# Reading an antibody interface on a Fundidesulfovibrio glutaredoxin

The target was a glutaredoxin family protein from Fundidesulfovibrio, or possibly one domain of it. Glutaredoxins are small proteins best known for thiol-disulfide exchange.

Target sequence: MSKSVKVYALSTCIHCKHCKEYLDQRGQEYDCVYVDRLAGEERNQVLSEIRKVNPGLSFPTVLVDSTVIIGFNKEELDKALEA

The binder was an antibody Fv, made of heavy-chain (HC) and light-chain (LC) variable domains.

Starting design: VH: EVQLVESGGGLVQPGGSLRLSCAASGFTLRDYQIHWVRQAPGKGLEWVASIILLFDLTYYADSVKGRFTISADTSKNTAYLQMNSLRAEDTAVYYCARTTLYSSGNYGFYWGQGTLVTVSS VL: DIQMTQSPSSLSASVGDRVTITCRASQSIGYLVAWYQQKPGKAPKLLIYSASTLQSGVPSRFSGSRSGTDFTLTISSLQPEDFATYYCQQLWFGEITFGQGTKVEIK

Predicted complex (target, then binder):
């Protein structure tokens, strides 16, 4: 039905902020994880998950269902959300 | 202007220790991946160690694991490579490098100028 | 774990020649490849990142491409300043590896 959207972000990252603002403007629900606010084993587990889909460890990393979008890429986000 | 300046190289006997420094300017170390890469005379590039301060993540090549420690001091905007139990095969120019955490892509390394470590009797 | 097998180890070429250097990854690594130029006594210089993206300030005669696990650096018309050693690199954090290098020499 609706797309599952997850955003892995840094709290200080302007591109992450812009990505979230775009999703908000579009009315898209998403889960946002601020990886720099995590610590200990929880952070290690989240980083391990990110490395599986983006081994370069860059932010934002966006999942739309199974589609990985590296960075704030409006065109790729639109494609994945409308597919 | 972005700069990475390595220092602390020199001549050391096998079994000895050295600490290399990588002083960064023009950017904040916390916001980047930081790497050490070495090049033995006449040889290719070999990755040694990496740190992401933001995540307390460190990784080491198998050839140096247990002997070398990468660290950083954010107050000095400087990364370090502590090298212990040095061997002749550790002789190389040691480069410091950075890679962005921000995602306009998977950027390559931005390199310092290197510092020479010679391990010899 | 991830090996980058670079070929050739060396080549001789003339100014104006088209030069092609390849790297093969031992497994799928996506677009996480960079190419560097290194001159004697100098640090490596980034040419290409994300397999095909030209770094700012690098001449357009340099290009990169990907076909599966095969990555290619091309110099469309070799210039005198291009005689150097070239390295590919895969960029998986904590598993970074370089190809063994390709020395491009004047014929």
């Amino acid at each position: 039905m609706s797309k599952s959207v997850k955003v892995y972000a840094l709290s200080t990252c302007i591109h992450c902020k812009h990505c979230k603002e775009y999703l908000d403007q579009r009315g898209q629900e998403y889960d946002c994880v601020y990886v720099d606010r995590l610590a200990g084993e929880e952070r290690n587990q989240v980083l391990s998950e990110i490395r599986k889909v983006n081994p370069g460890l860059s932010f934002p990393t966006v999942l739309v269902d199974s589609t990985v979008i590296i960075g704030f890429n409006k065109e790729e986000l639109d494609k994945a959300l409308e597919a | 202007e972005v700069q990475l300046v390595e220092s602390g190289g020199g001549l050391v006997q096998p079994g000895g220790s050295l600490r290399l420094s990588c002083a960064a300017s023009g950017f904040t170390l916390r916001d980047y991946q930081i790497h050490w890469v070495r090049q033995a005379p006449g040889k290719g590039l070999e990755w040694v160690a990496s740190i992401i301060l933001l995540f307390d993540l460190t990784y080491y090549a198998d050839s140096v694991k247990g002997r070398f420690t990468i660290s950083a001091d954010t107050s000095k905007n400087t990364a370090y490579l502590q090298m212990n139990s040095l061997r002749a095969e550790d002789t190389a120019v040691y480069y410091c490098a950075r890679t962005t955490l921000y995602s306009s892509g998977n950027y390559g390394f931005y390199w310092g100028q290197g510092t020479l470590v010679t391990v010899s009797s | 774990d991830i090996q980058m097998t670079q070929s050739p180890s060396s080549l001789s070429a003339s100014v104006g020649d088209r030069v092609t250097i390849t790297c093969r990854a031992s497994q799928s690594i996506g677009y996480l490849v960079a190419w560097y130029q290194q001159k004697p006594g100098k640090a490596p210089k980034l040419l290409i990142y994300s397999a095909s993206t030209l770094q700012s300030g690098v001449p357009s005669r340099f290009s990169g491409s990907r076909s599966g696990t095969d990555f290619t650096l091309t110099i469309s018309s070799l210039q005198p300043e291009d005689f150097a050693t070239y390295y590919c690199q895969q960029l998986w954090f904590g598993e970074i590896t370089f190809g063994q290098g390709t020395k491009v020499e004047i014929k």

The site centred on a target loop running from Asn54 to Phe59. Around it lay the loop residues Leu10, Cys13 and Gly71, the strand residue Ile70, and the helical residues His15, Val35, Asp36, Arg43, Leu47 and Arg51.

Binder residues below carry HC or LC, and all others belong to the target. Numbering is sequential along each chain and follows no antibody scheme. Each candidate was built on the current lead, initially the starting design, and compared with it. All structures and binding effects were computed, not measured, and may be mistaken.

## 1. HC Ser104Gly

HC Ser104, in CDR-H3, had no steady contact with the target. Changing it to glycine put the candidate behind in the prediction, and the edit was dropped. Glycine made no steady contact either, so the interface offered no explanation. Added loop flexibility was one possibility.

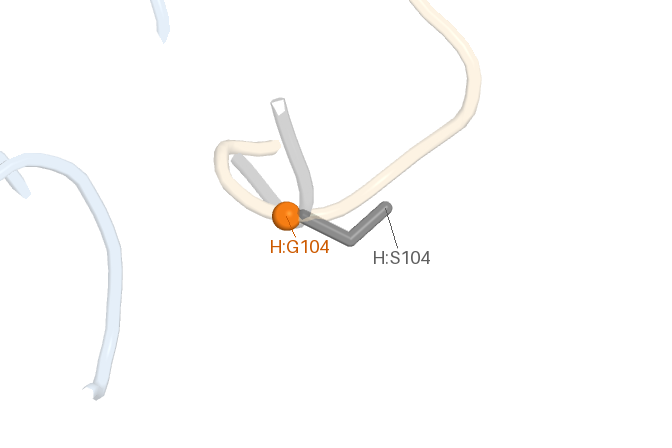
HC Ser104Gly, with the old side chain gray and the new one orange; target residues, blue in these close-ups, are too distant to appear here. Dashes in these pictures mark polar contacts in a single prediction; the text follows the consensus of the predictions, so the two can differ.

## 2. HC Phe55Tyr

HC Phe55, in CDR-H2, rested against Leu10, Val35, Leu47 and Phe59, while its backbone hydrogen-bonded to Arg43. With tyrosine there, the candidate came out far behind in the prediction and could not be reliably placed on the target. Tyrosine adds only a hydroxyl, but this hydrophobic pocket probably offered that group neither room nor a partner.

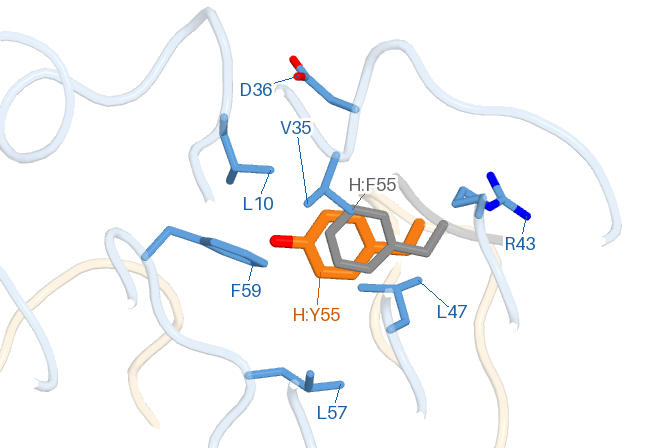
HC Phe55Tyr with target Leu10, Val35, Asp36, Arg43, Leu47, Leu57 and Phe59.

## 3. HC Ser103Tyr and LC Ile29Phe

HC Ser103, in CDR-H3, shared a backbone-to-backbone hydrogen bond with Phe59, and LC Ile29, in CDR-L1, had no lasting target contact. Making both aromatic left the candidate behind the current lead in the prediction.

HC Tyr103 kept that bond, added another from its backbone to His15, and lay against Ile70 and Gly71. LC Phe29 only grazed Pro55. The added contacts did not explain the setback, and neither edit could be blamed from this pair alone.

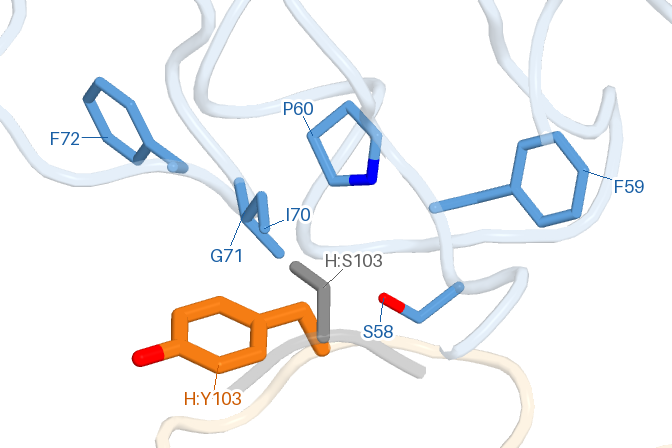
HC Ser103Tyr with target Ser58, Phe59, Pro60, Ile70, Gly71 and Phe72.

## 4. HC Ile52Leu, HC Leu101Ala, HC Ser103Lys and LC Leu91Asp

HC Ile52, in CDR-H2, leaned on the target's Leu57. HC Leu101 and HC Ser103 each bonded backbone to backbone with Phe59, and LC Leu91, in CDR-L3, brushed Pro55 and Gly56. The prediction placed this candidate far behind, with no dependable binding arrangement. Putting charges beside an uncharged loop while trimming a hydrophobic side chain may have been costly, but the effects could not be separated.

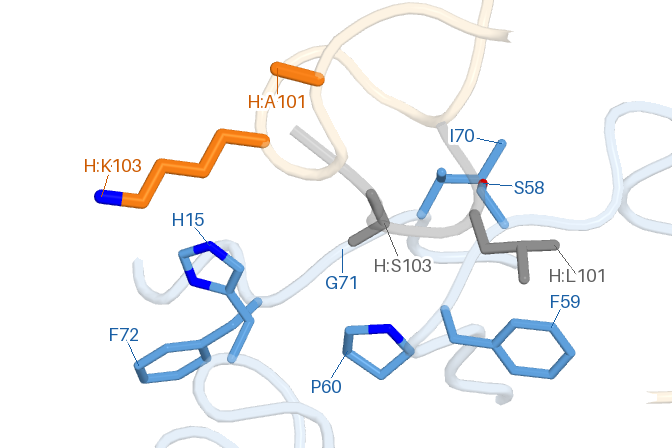
HC Ser103Lys and HC Leu101Ala, overlaid on the earlier design's pose, with target His15, Ser58, Phe59, Pro60, Ile70, Gly71 and Phe72.

## 5. HC Phe55Leu

Leucine replaced the HC Phe55 ring that sat among Leu10, Val35, Leu47 and Phe59. The candidate came out about level in the prediction, and the current lead stayed.

HC Leu55 touched Val35, Asp36 and Phe59 and kept the backbone bond to Arg43. It no longer reached Leu10 or Leu47, although HC Leu101 now met Leu10. HC Tyr59 also stopped packing against Arg51. The pocket apparently needed a nonpolar occupant more than an aromatic one.

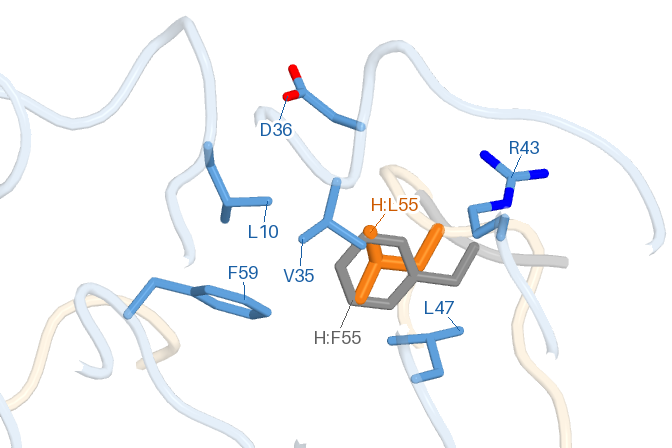
HC Phe55Leu with target Leu10, Val35, Asp36, Arg43, Leu47 and Phe59.

## 6. HC Gln33Asn, HC Ser103Asp, LC Leu91Glu and LC Trp92Tyr

HC Gln33, in CDR-H1, hydrogen-bonded to the backbone of Gly56, and HC Ser103 paired with the backbone of Phe59. LC Leu91 lightly touched Pro55 and Gly56, while LC Trp92 rested on Pro55. Together the edits came out far behind in the prediction, and the complex had no trustworthy geometry. As in candidate 4, HC 103 and LC 91 had both become charged. That suggested a shared problem, though each candidate carried other edits too.

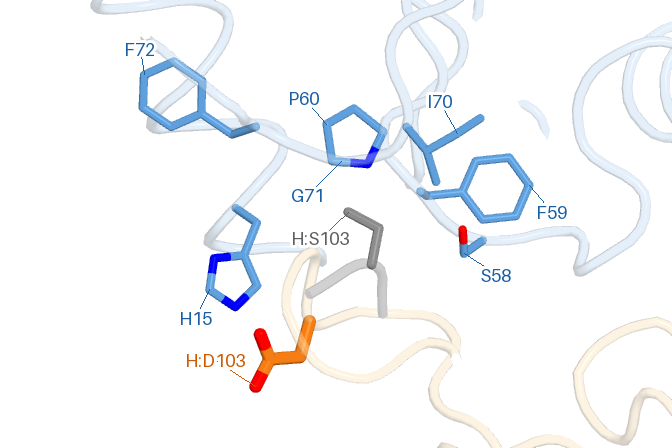
HC Ser103Asp with target His15, Ser58, Phe59, Pro60, Ile70, Gly71 and Phe72.

## 7. HC Leu101Tyr and HC Tyr102His

In CDR-H3, HC Leu101 bonded to the backbone of Phe59, and HC Tyr102 lay against Leu10 and Cys13. This candidate fell far behind in the prediction, with its position on the target uncertain. A bulky ring at HC 101 may have disturbed the backbone pairing, or histidine may have suited the nonpolar neighbours poorly.

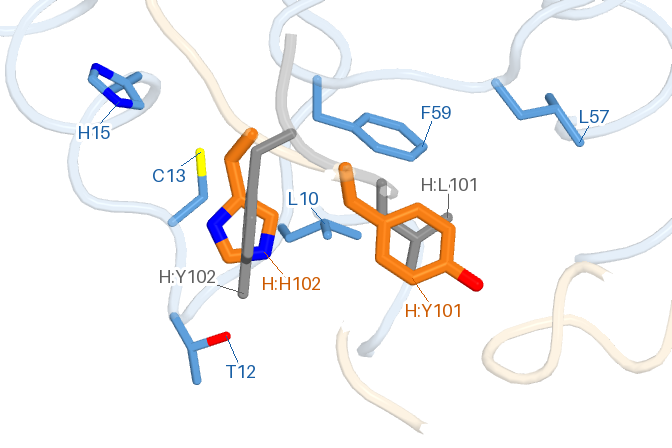
HC Tyr102His and HC Leu101Tyr with target Leu10, Thr12, Cys13, His15, Leu57 and Phe59.

## 8. HC Thr99Asn, HC Tyr102Ser, HC Ser103Tyr and HC Gly105Pro

All these edits lay in CDR-H3. HC Tyr102 touched Leu10 and Cys13, HC Ser103 paired with the backbone of Phe59, and HC Thr99 and HC Gly105 had no steady contacts. The candidate came out ahead in the prediction and became the current lead, carrying all four edits forward.

HC Tyr103 covered Ser58, Ile70 and Gly71 while keeping the Phe59 bond. HC Ser102 only skimmed Cys13, His15 and Phe59, but HC Leu101 now reached Leu10 and HC Ser104 met His15. HC Asn99 and HC Pro105 stayed off the target.

Moving the ring along by one position, with a proline to stiffen the loop, may have improved the fit. Credit belonged to the set, particularly as HC Ser103Tyr had also appeared in candidate 3.

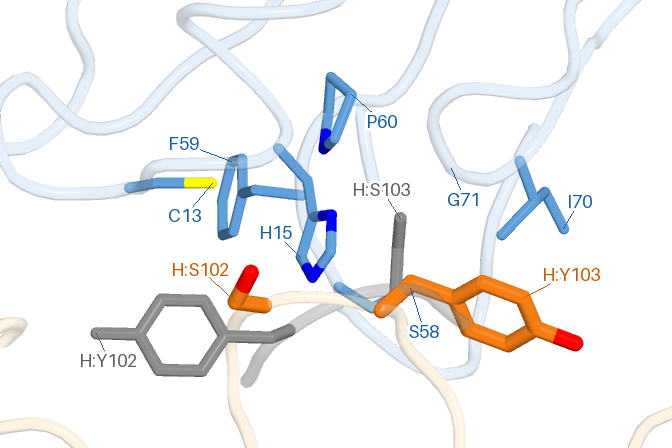
HC Ser103Tyr and HC Tyr102Ser with target Cys13, His15, Ser58, Phe59, Pro60, Ile70 and Gly71.

## 9. LC Trp92Leu

LC Trp92, in CDR-L3, rested on Pro55. Swapping it for leucine left the candidate behind in the prediction. Leucine still touched Pro55, so the difference was probably in the quality of that contact: a broad aromatic face stacks well against a proline ring.

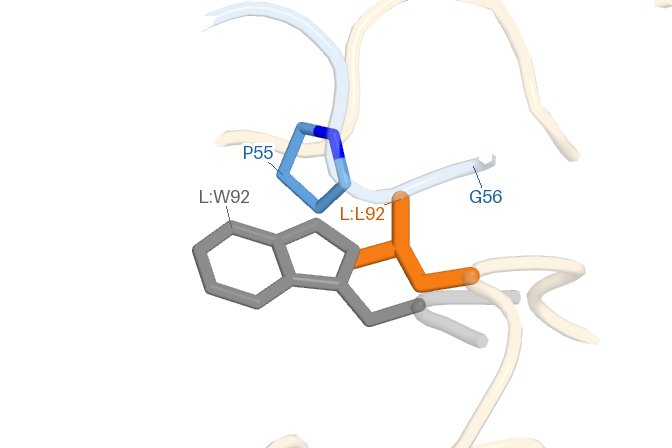
LC Trp92Leu with target Pro55 and Gly56.

## 10. LC Ile29Phe

LC Ile29, which had no steady target contact, was changed on its own. The prediction put the candidate behind the current lead. Phenylalanine gained no lasting contact and may instead have strained the packing beneath CDR-L1. The same edit could therefore have contributed to the result of candidate 3.

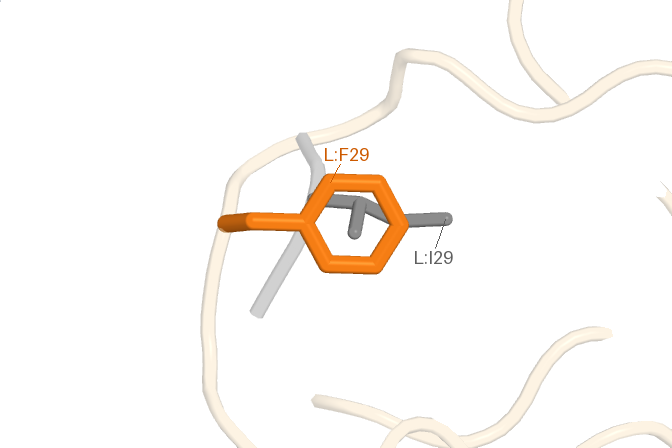
LC Ile29Phe, with no target residue near enough to be drawn.

## 11. HC Asn106Asp

HC Asn106, in CDR-H3, did not engage the target. With aspartate, the candidate came out roughly even in the prediction, and the edit was not kept. The new side chain also stayed clear, so its charge presumably had little to attract or repel.

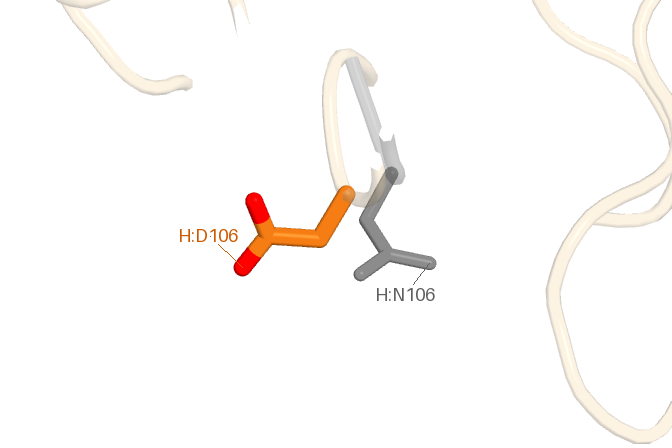
HC Asn106Asp, with no target residue in drawing range.

## 12. HC Ser102Pro and LC Gly94Leu

HC Ser102 brushed Cys13, His15 and Phe59, and LC Gly94, in CDR-L3, grazed Arg51. The edited pair came out far behind in the prediction, and the binder shifted on the target.

HC Pro102 had no steady contact, while LC Leu94 pressed on Gly56. HC Leu101 lost both Leu10 and its backbone bond with Phe59, and HC Gln33 lost its bond to Gly56. New packing of HC Phe55 on Arg43, HC Tyr103 on Leu10 and HC Pro105 on Ser58 did not compensate. Either proline's restricted backbone or leucine's bulk could have forced the move.

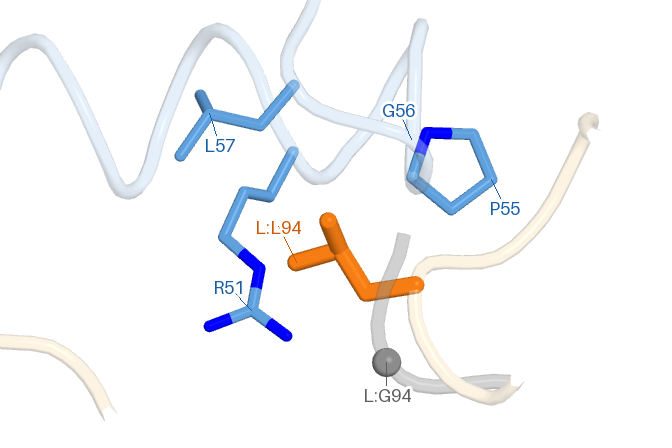
LC Gly94Leu, with the old binder overlaid on the new pose, beside target Arg51, Pro55, Gly56 and Leu57.

## 13. HC Phe55Tyr

In the current lead, HC Phe55 still sat among Leu10, Val35, Leu47 and Phe59. Tyrosine at this position came out far behind in the prediction, again without a reliable placement. The same result with two different CDR-H3 loops strengthened the inference that the pocket itself disfavored the hydroxyl.

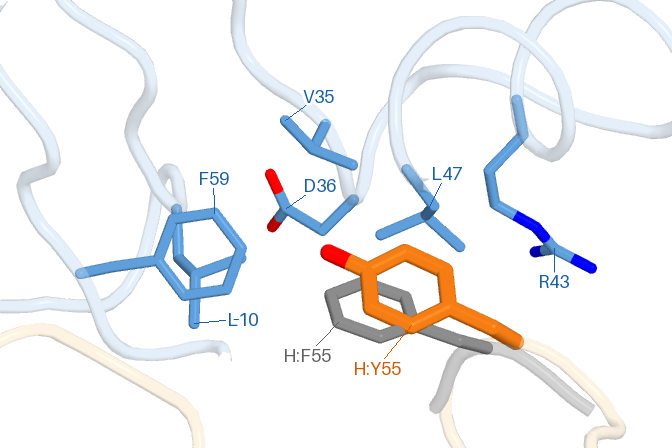
HC Phe55Tyr, overlaid on the earlier design's pose, with target Leu10, Val35, Asp36, Arg43, Leu47 and Phe59.

## 14. HC Leu57Phe and HC Tyr107Trp

HC Leu57, in CDR-H2, touched Leu47. HC Tyr107, in CDR-H3, lay against Ser58 and hydrogen-bonded to the backbone of Gly56. Enlarging both sent the candidate far behind in the prediction.

HC Phe57 reached the target's Leu47 and Leu57. HC Trp107 kept the Ser58 contact but lost the Gly56 bond, presumably for want of the tyrosine hydroxyl. That loss was a plausible cause, although crowding by either ring was also possible.

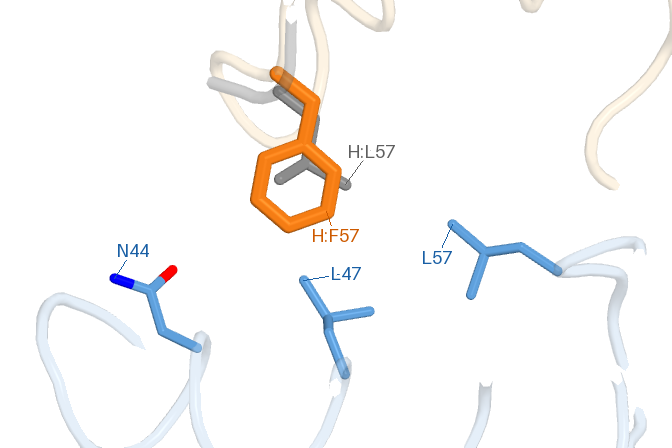
HC Leu57Phe with target Asn44, Leu47 and Leu57.

## 15. HC Phe55Leu, HC Tyr103Phe, LC Phe93Tyr and LC Gly94Lys

HC Phe55 filled its pocket, and HC Tyr103 covered Ser58, Ile70 and Gly71 while bonding to Phe59. LC Phe93 touched the target's Leu57 and used its backbone to bond with Arg51 and Pro55. LC Gly94 grazed Arg51. In the prediction, the combination came out behind.

HC Leu55 sat as in candidate 5, and HC Phe103 kept the tyrosine's contacts. LC Tyr93, however, only rested on Pro55, and LC Lys94 brought a positive charge close to Arg51. LC Trp92 gained Ile70 and a backbone bond with Gly56, while HC Gln33 lost Gly56 and LC Leu32 lost Pro55. The LC edits were the likelier culprits, through lost bonds and charge repulsion.

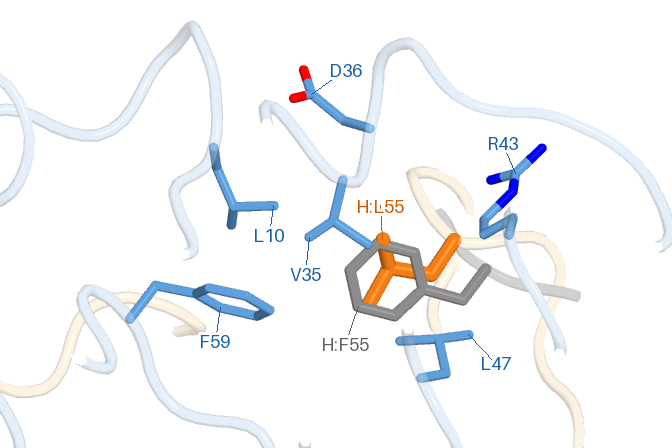
HC Phe55Leu with target Leu10, Val35, Asp36, Arg43, Leu47 and Phe59.

## 16. HC Ser104Gly

HC Ser104 now lay against His15, between HC Tyr103 and HC Pro105. Replacing it with glycine brought the candidate out ahead in the prediction, making it the current lead.

Glycine only brushed His15, so contacts did not explain the gain. Its backbone freedom may have eased a turn beside the proline, which was absent in candidate 1. The same edit had opposite predicted effects in two different loops.

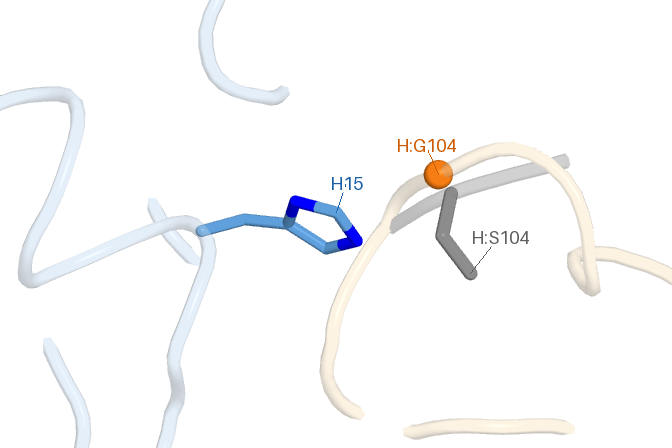
HC Ser104Gly with target His15.

## 17. HC Tyr59Glu and LC Leu32Phe

HC Tyr59, in CDR-H2, lay along Arg51 and hydrogen-bonded to it. LC Leu32, in CDR-L1, touched Pro55. This candidate came out ahead in the prediction, and both edits passed into the current lead.

HC Glu59 formed a salt bridge with Arg51, and LC Phe32 settled against Gly56 and Ile70. HC Asp56 gained packing on Arg43, and HC Tyr107 took up the bond to the Gly56 backbone as HC Gln33 lost it. Charge pairing and broader nonpolar coverage could both have helped, but neither edit was tested alone.

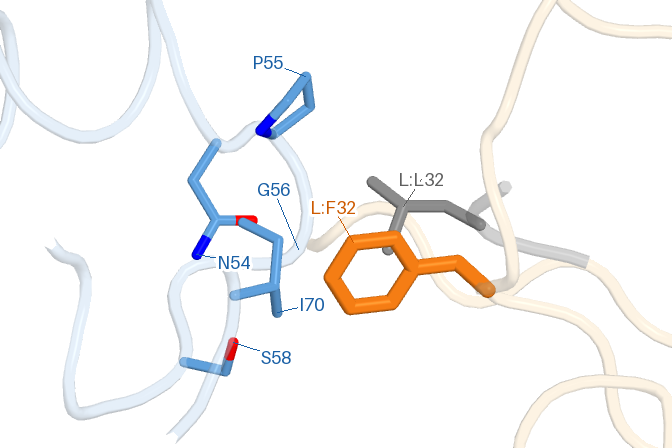
LC Leu32Phe with target Asn54, Pro55, Gly56, Ser58 and Ile70.

## 18. LC Phe93Tyr

LC Phe93 rested on the target's Leu57, with its backbone bonded to Arg51 and Pro55. Tyrosine came out far behind in the prediction and was discarded.

As in candidate 15, LC Tyr93 merely touched Pro55, having lost Leu57 and the backbone bonds. HC Asp56 also stopped packing against Arg43. The hydroxyl probably did not fit near Leu57, displacing the ring and the backbone with it.

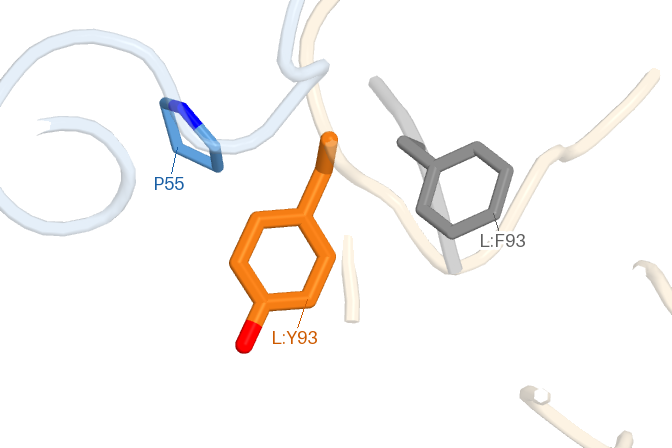
LC Phe93Tyr, with the old binder overlaid on the new pose, beside target Pro55.

## The best design

Candidate 17 was the best overall, far ahead of the starting design in the prediction and with a confidently modelled interface. It carried HC Tyr59Glu, HC Thr99Asn, HC Tyr102Ser, HC Ser103Tyr, HC Ser104Gly, HC Gly105Pro and LC Leu32Phe.

Final design: VH: EVQLVESGGGLVQPGGSLRLSCAASGFTLRDYQIHWVRQAPGKGLEWVASIILLFDLTEYADSVKGRFTISADTSKNTAYLQMNSLRAEDTAVYYCARNTLSYGPNYGFYWGQGTLVTVSS VL: DIQMTQSPSSLSASVGDRVTITCRASQSIGYFVAWYQQKPGKAPKLLIYSASTLQSGVPSRFSGSRSGTDFTLTISSLQPEDFATYYCQQLWFGEITFGQGTKVEIK

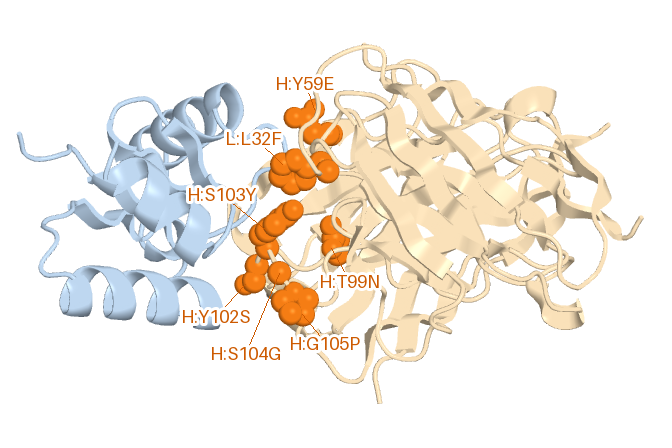
The final complex, with the target pale blue, the binder pale orange, and side chains that differ from the start as orange spheres.

## What this target wants from a binder

On the helical side of the site, the predictions favored phenylalanine or leucine at HC 55, in the pocket formed by Leu10, Val35, Leu47 and Phe59. HC Leu54 lay alongside, against Leu10 and Asp36. The best design met Arg43 and Arg51 with acidic side chains, HC Asp56 and HC Glu59.

Along the central loop, the predictions favored backbone hydrogen bonds supported by rings. HC Leu101 and HC Tyr103 paired with Phe59, the tyrosine covering Ser58, Ile70 and Gly71, and HC Tyr107 bonded to Gly56. LC Phe32 covered Gly56 and Ile70, LC Trp92 rested on Pro55, and LC Phe93 lay on the target's Leu57 while bonding to Arg51 and Pro55. Glycine at HC 104 was favored only in the remodelled CDR-H3.

The clearest predicted penalties came from tyrosine at HC 55 or LC 93, followed by leucine at LC 92 and phenylalanine at LC 29. Combined edits argued, less certainly, against charges at HC 103 and LC 91, proline at HC 102, tryptophan at HC 107, and bulk or positive charge at LC 94.